Nanobody binders against the fibronectin type-III domain of human usherin

Target sequence: EVSPPDLWAVSATQMNVCWSPPTVQNGKITKYLVRYDNKESLAGQGLCLLVSHLQPYSQYNFSLVACTNGGCTASVSKSAWTMEALPE

Starting nanobody, numbered sequentially along the chain: QVKLQESGGGLVQPGGSLRLSCASSVPVSSLKFMGWYRQAPGKQRELVAGIFSGGDTNYADSVKGRFTISRDDAKNTVFLQMNSLTTEDTAVYYCNAAEKIGDDYRIYWGQGTQVTVSS

Co-folded model of the target and the binder:
């Protein structure tokens, strides 16, 4: 099982998505991916990804994908809000 | 309330080194995450490096092998050692901390310190 990532907005348009390695890996982790908004972003072997180009004051759902040579498993989604921005 | 104070920025020639410091008003080991972000003119802020309360570290691909994040728990300070600097590293560097409060996070920023890599 892959746990959902920790989420915190760092601005109105950027979300820090961070995680710990799965407790049960069943192999060596070869990569992580972050899924959101029908997209996947490659995080490589890292433990954080700063997701950019988001809309202000918007809720986004993120899930973590962890992969070994045997395949990939996705976490359940977790949601967070971006910060407010100045009105336009 | 966590206060962060950066120091160590400046002007350096390509190939040179700088060491950034970020002093925290609380024990750095009690913060879920402390990290360095940077923003160059006309670009979005990017995550450079981070260190978790448990000691694990994270680096952007663009700095891996050149930059090292570390912490000194006795001084409540996080450091970023920056080696082999290039003009692409020119930016304002910001210290950031994430404090876990229940299921939420509270975010703190320092004021920023300018790093300029120029001949």
């Amino acid at each position: 099982e892959v746990s959902p990532p920790d989420l915190w907005a760092v601005s109105a348009t950027q979300m820090n998505v961070c995680w710990s390695p799965p407790t049960v890996q069943n192999g060596k982790i070869t990569k992580y991916l972050v899924r959101y908004d029908n997209k996947e972003s490659l995080a490589g072997q890292g433990l954080c990804l700063l997701v950019s180009h988001l809309q202000p004051y918007s809720q986004y759902n993120f899930s973590l994908v962890a992969c070994t040579n045997g395949g990939c498993t996705a976490s359940v989604s977790k949601s967070a809000w971006t910060m407010e921005a100045l009105p336009e | 309330q966590v206060k962060l104070q950066e120091s160590g920025g400046g002007l350096v020639q390509p190939g040179g080194s700088l060491r950034l410091s970020c002093a925290s008003s609380v024990p750095v080991s009690s913060l879920k995450f402390m990290g360095w972000y940077r923003q160059a003119p006309g670009k979005q802020r990017e995550l450079v490096a981070g260190i978790f309360s448990g000691g694990d570290t994270n680096y952007a691909d663009s700095v891996k092998g050149r930059f090292t994040i570390s912490r000194d728990d006795a001084k409540n300070t996080v450091f970023l050692q920056m080696n082999s600097l290039t003009t692409e590293d020119t930016a304002v560097y910001y210290c950031n901390a994430a404090e876990k409060i229940g299921d939420d996070y509270r975010i703190y920023w320092g004021q920023g310190t300018q790093v300029t890599v120029s001949s």

All structures and effects on binding here are computational predictions, not measurements.

1. With F33M, D56E and T57S adopted, the binder is predicted to bind about as well as the starting design, which remains the reference. In CDR1, Met33 keeps Phe33's packing on target Trp8 but loses target Cys48. In CDR2, Glu56 only grazes target Leu47, where Asp56 packs. New packing by binder Lys32 and Ile107 may offset these losses.

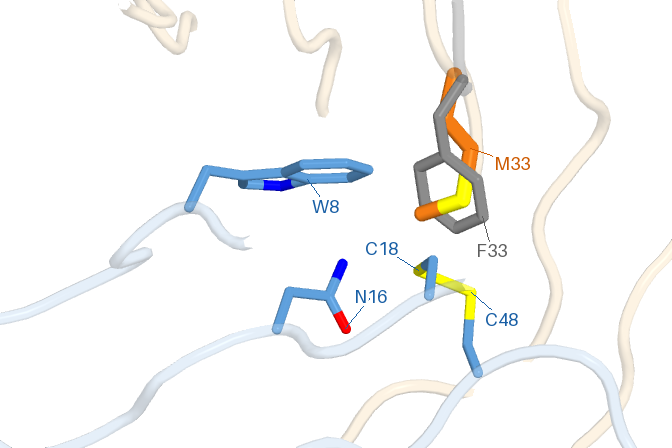
F33M near target Trp8, Asn16, Cys18 and Cys48, with the old side chain gray, the new one orange and target residues blue. Only one of the repeated predictions is pictured each time, with dashes for its possible hydrogen bonds; only those that persist from model to model count as bonds in the text.

2. Next to the reference, the T57M, N58H, Y105S variant is predicted to bind better. His58 keeps Asn58's hydrogen bonds to the backbone of target Leu47 and Cys48, while Met57, like Thr57, hardly meets the target. In CDR3, Ser105 gives up Tyr105's hydrogen bond to target Asp6. Binder Lys32 and Leu47 gain packing on target Trp8 and Cys48, respectively. No single change can be credited, and all three enter the reference.

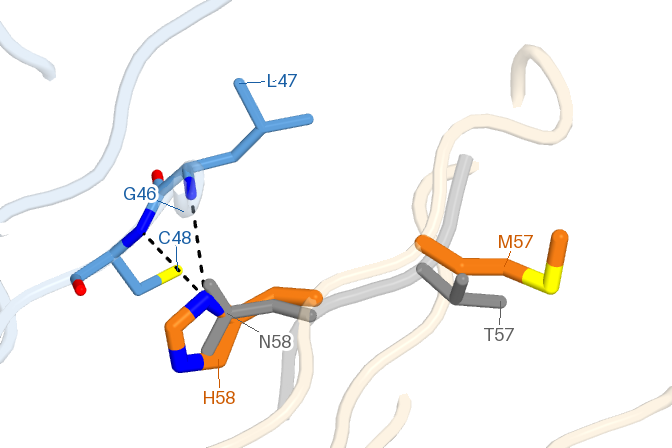
N58H and T57M near target Gly46, Leu47 and Cys48.

3. H58D with I107P is a large predicted regression from the reference. Asp58 keeps the backbone hydrogen bonds, but its packing shifts from target Cys48 to Gly46 and Leu47. In CDR3, Pro107 retains target Trp8 and loses Met83. A carboxylate may be poorly suited to the uncharged patch facing position 58, though the two changes are not separated.

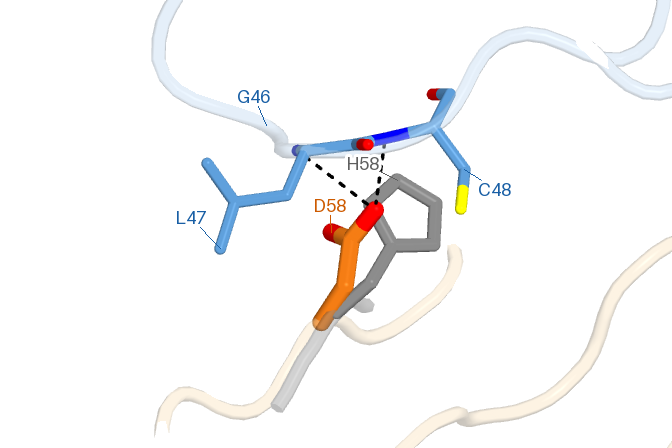
H58D near target Gly46, Leu47 and Cys48.

4. Following M57R and A98S, predicted affinity decreases sharply. Arg57 stays peripheral, and Ser98 in CDR3 packs on target Trp8 as Ala98 does. However, binder Lys32 and Ser105 lose that ring, and binder Leu47 loses target Leu50. A polar hydroxyl may disturb the packing around the indole.

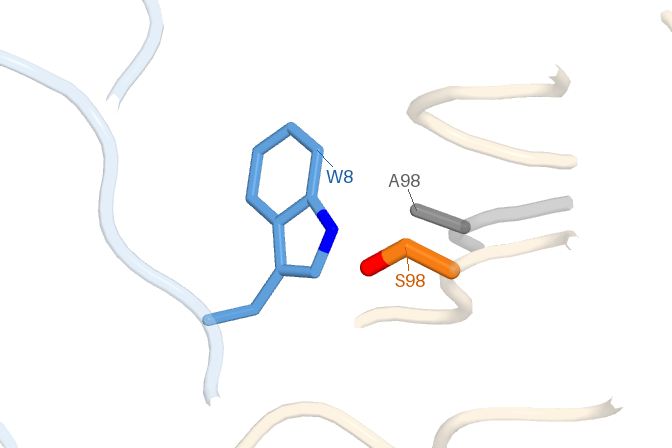
A98S beside target Trp8.

5. H58N with A98V greatly impairs predicted binding. These changes restore the original residue opposite target Leu47 and Cys48 and add bulk against target Trp8. The variant has no reliable modelled pose, so contacts cannot explain the loss.

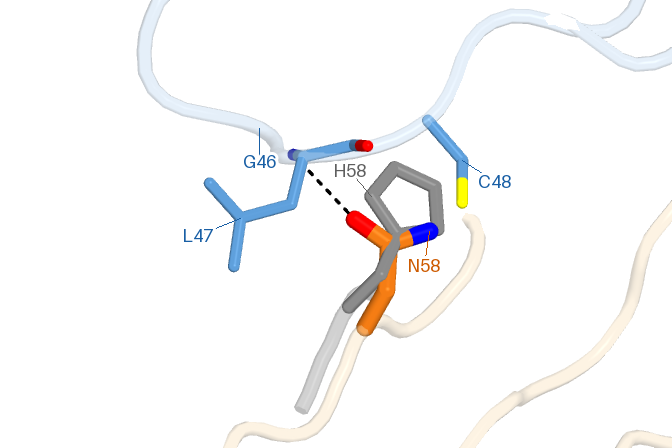
H58N near target Gly46, Leu47 and Cys48.

6. Once H58N and S105F are adopted, the binder is expected to bind more loosely. Asn58 makes the same contacts as His58, and Phe105 adds packing on target Asp6, while binder Lys32 loses target Trp8. The contacts explain little, but this variant and the previous one both hint that histidine suits position 58 better.

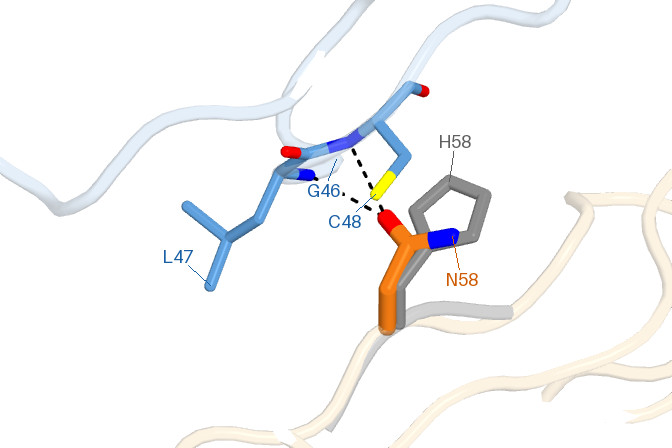
H58N beside target Gly46, Leu47 and Cys48.

7. Next to the reference, the F33K, F52Y variant is predicted to bind far worse. In the reference, Phe33 rests on target Trp8, and Phe52 in CDR2 covers target Cys18, Leu47 and Cys48. Adding a charge and a hydroxyl to these nonpolar contacts is plausibly costly, but no dependable pose emerges to confirm it.

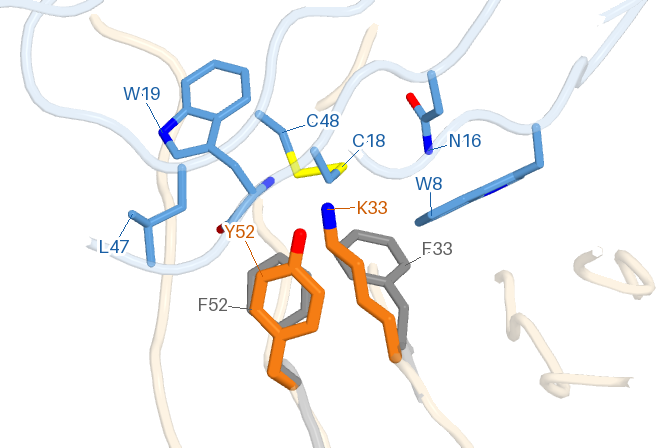
F52Y and F33K, laid onto the earlier design's pose, near target Trp8, Cys18, Leu47 and Cys48.

8. K32R with F33Y is a large computed regression. The reference's Lys32, in CDR1, forms a salt bridge with target Asp6 and packs on target Trp8 alongside Phe33. The changes preserve charge and aromaticity, yet the binder cannot be placed with confidence, leaving the cause open.

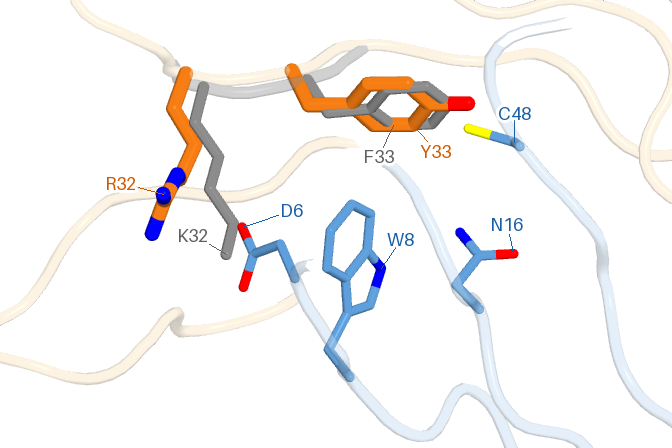
K32R and F33Y, laid onto the earlier design's pose, near target Asp6, Trp8, Asn16 and Cys48.

9. Predicted affinity following F33W, F52M and I107D decreases greatly. The variant enlarges one ring, replaces another with a flexible chain, and puts a charge where Ile107 packs on target Trp8 and Met83. Any of these could disrupt the fit, and the pose is too uncertain to say which.

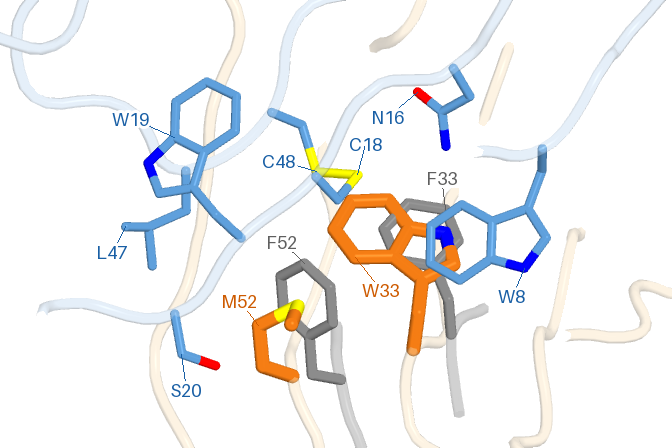
F33W and F52M near target Trp8, Cys18, Leu47 and Cys48.

10. F52G with H58W severely impairs predicted binding. Glycine removes the side chain covering target Cys18, Leu47 and Cys48, while tryptophan adds bulk where His58 bonds to the target backbone. A cavity or crowding could result, though there is no trustworthy pose to inspect.

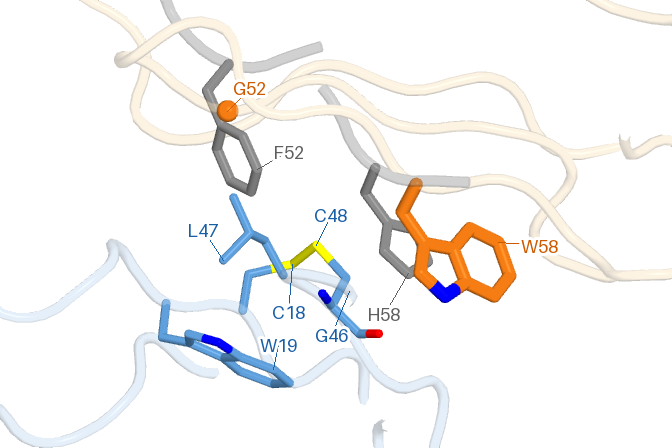
H58W and F52G near target Cys18, Gly46, Leu47 and Cys48.

11. With F33V, F52M and S105I, the binder is predicted to bind much more loosely. Val33 and Ile105 both pack on target Trp8, but Met52 only brushes the patch Phe52 covers, and His58 loses its bond to the target Leu47 backbone. A looser CDR2 contact may outweigh the new salt bridge from binder Lys100 to target Asp6.

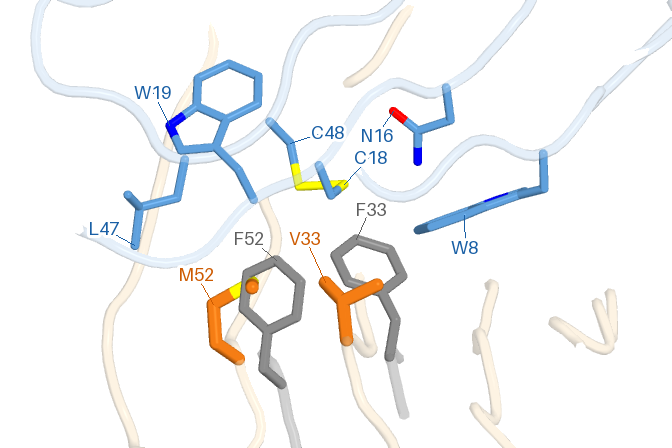
F52M and F33V near target Trp8, Cys18, Trp19, Leu47 and Cys48.

12. Next to the reference, the F33Y, S105P variant is computed to bind far worse. Both positions contact target Trp8 in the reference, and proline also constrains the CDR3 backbone. As in variant 8, no credible pose results, which casts suspicion on the shared Tyr33 without isolating it.

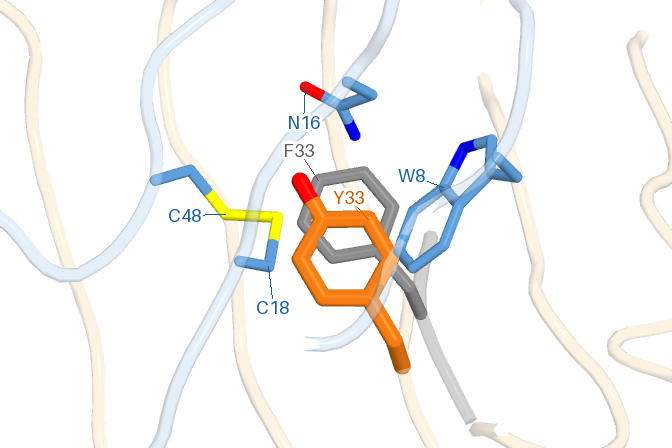
F33Y near target Trp8, Asn16, Cys18 and Cys48.

13. S105F with I107V shows essentially no predicted difference from the reference, which stays as it is. Phe105 adds packing on target Asp6, while the shorter Val107 keeps target Trp8 but loses Met83. Since Phe105 is tolerated here, Asn58 is the likelier cause of the loss in variant 6.

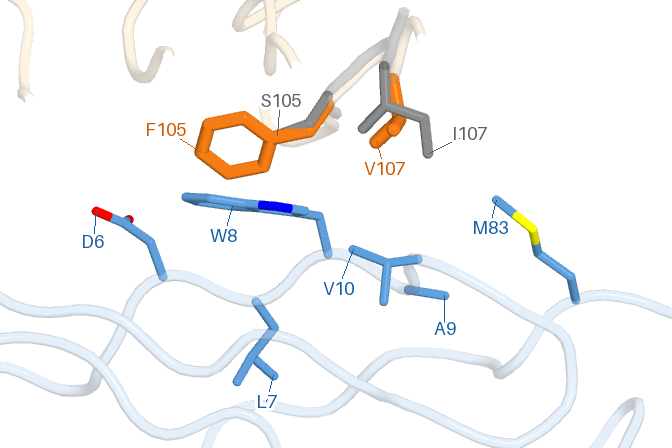
I107V and S105F near target Asp6, Trp8 and Met83.

14. Following D56E, A98G and I107P, expected affinity decreases steeply. Glu56 lengthens a side chain that packs on target Leu47, and the other two changes trim side chains lying against target Trp8. That ring may be left poorly covered, but without a reliable pose this is conjecture.

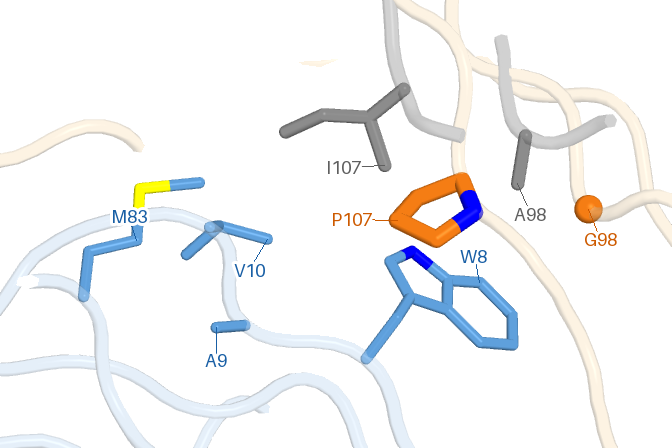
I107P and A98G near target Trp8, Ala9, Val10 and Met83.

15. A98V with I107P improves predicted binding. Both new residues pack on target Trp8, though target Met83 is lost. Binder Tyr37 gains a hydrogen bond to that tryptophan, and binder Lys100 forms a salt bridge with target Asp6, despite nearing the like charge of target Lys78. Each change appears earlier in much weaker variants, so context seems to matter: the larger valine may complement the compact proline, with His58 retained. Both enter the reference.

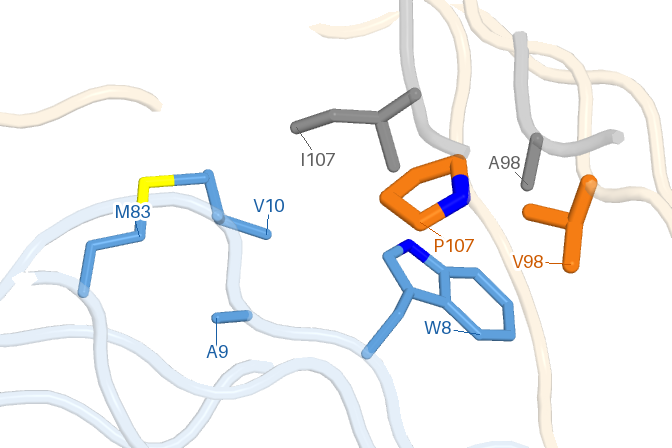
I107P and A98V beside target Trp8, Ala9, Val10 and Met83.

16. Once F52V and S105R are adopted, the binder is predicted to bind more tightly. Val52 keeps target Leu47 and trades Cys18 for Trp19. Binder Phe33 now reaches target Cys18, and binder Ser53 hydrogen-bonds to target Ser20 through a backbone contact, suggesting that the smaller valine lets the surfaces settle together. Where Ser105 makes only glancing contact, Arg105 forms a salt bridge with target Asp6, replacing those of binder Lys32 and Lys100, although it too lies near target Lys78. Both changes are kept, with their shares unresolved.

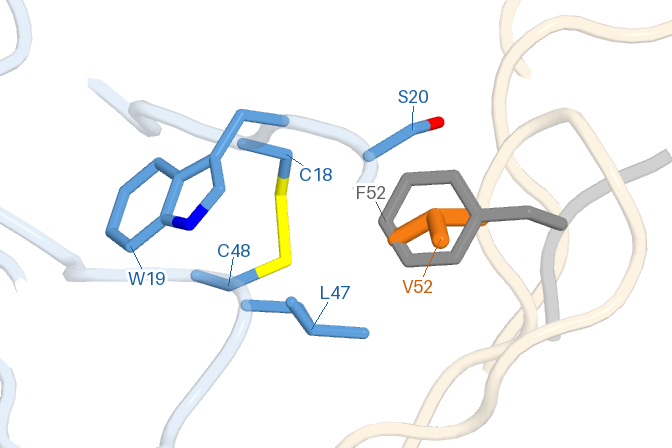
F52V near target Cys18, Trp19, Ser20, Leu47 and Cys48.

Variant 16 is the best design overall, carrying F52V, T57M, N58H, A98V, Y105R and I107P. Its interface is modelled with confidence, and it is predicted to bind far better than the start.

Final sequence: QVKLQESGGGLVQPGGSLRLSCASSVPVSSLKFMGWYRQAPGKQRELVAGIVSGGDMHYADSVKGRFTISRDDAKNTVFLQMNSLTTEDTAVYYCNAVEKIGDDRRPYWGQGTQVTVSS

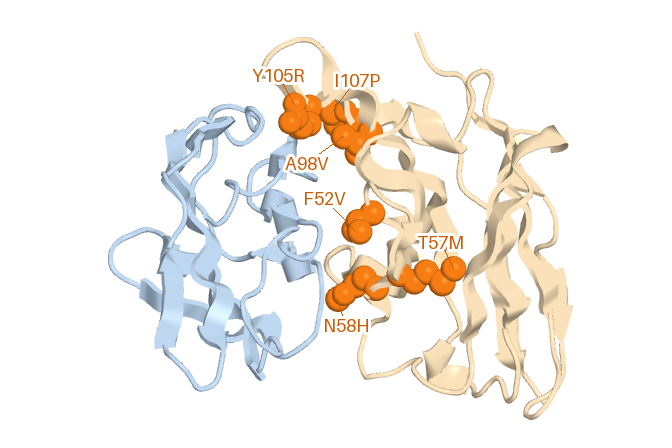
The final complex, with the target pale blue, the binder pale orange and side chains that differ from the start as orange spheres.

The predictions favor nonpolar packing around target Trp8, supplied by binder Phe33, Val98 and Pro107, with hydrogen bonds from Tyr37 and Asn96. At the second patch, around target Leu47 and Cys48, they favor His58 bonding to the backbone and a compact hydrophobic residue such as valine at binder position 52. Target Asp6 pairs with a positive side chain, finally Arg105. Binder framework residues Tyr37, Gln44, Arg45 and Trp109, never varied, hold the stretch from target Val10 to Asn16, while binder position 57 contributes little direct contact.

The predictions disfavor variants with lysine, tyrosine, tryptophan or valine at binder position 33; tyrosine, methionine or glycine at 52; replacements for His58; serine or glycine at 98; and aspartate at 107. Every variant combines changes, so these cautions are inferences, and a side chain is best judged together with its neighbours.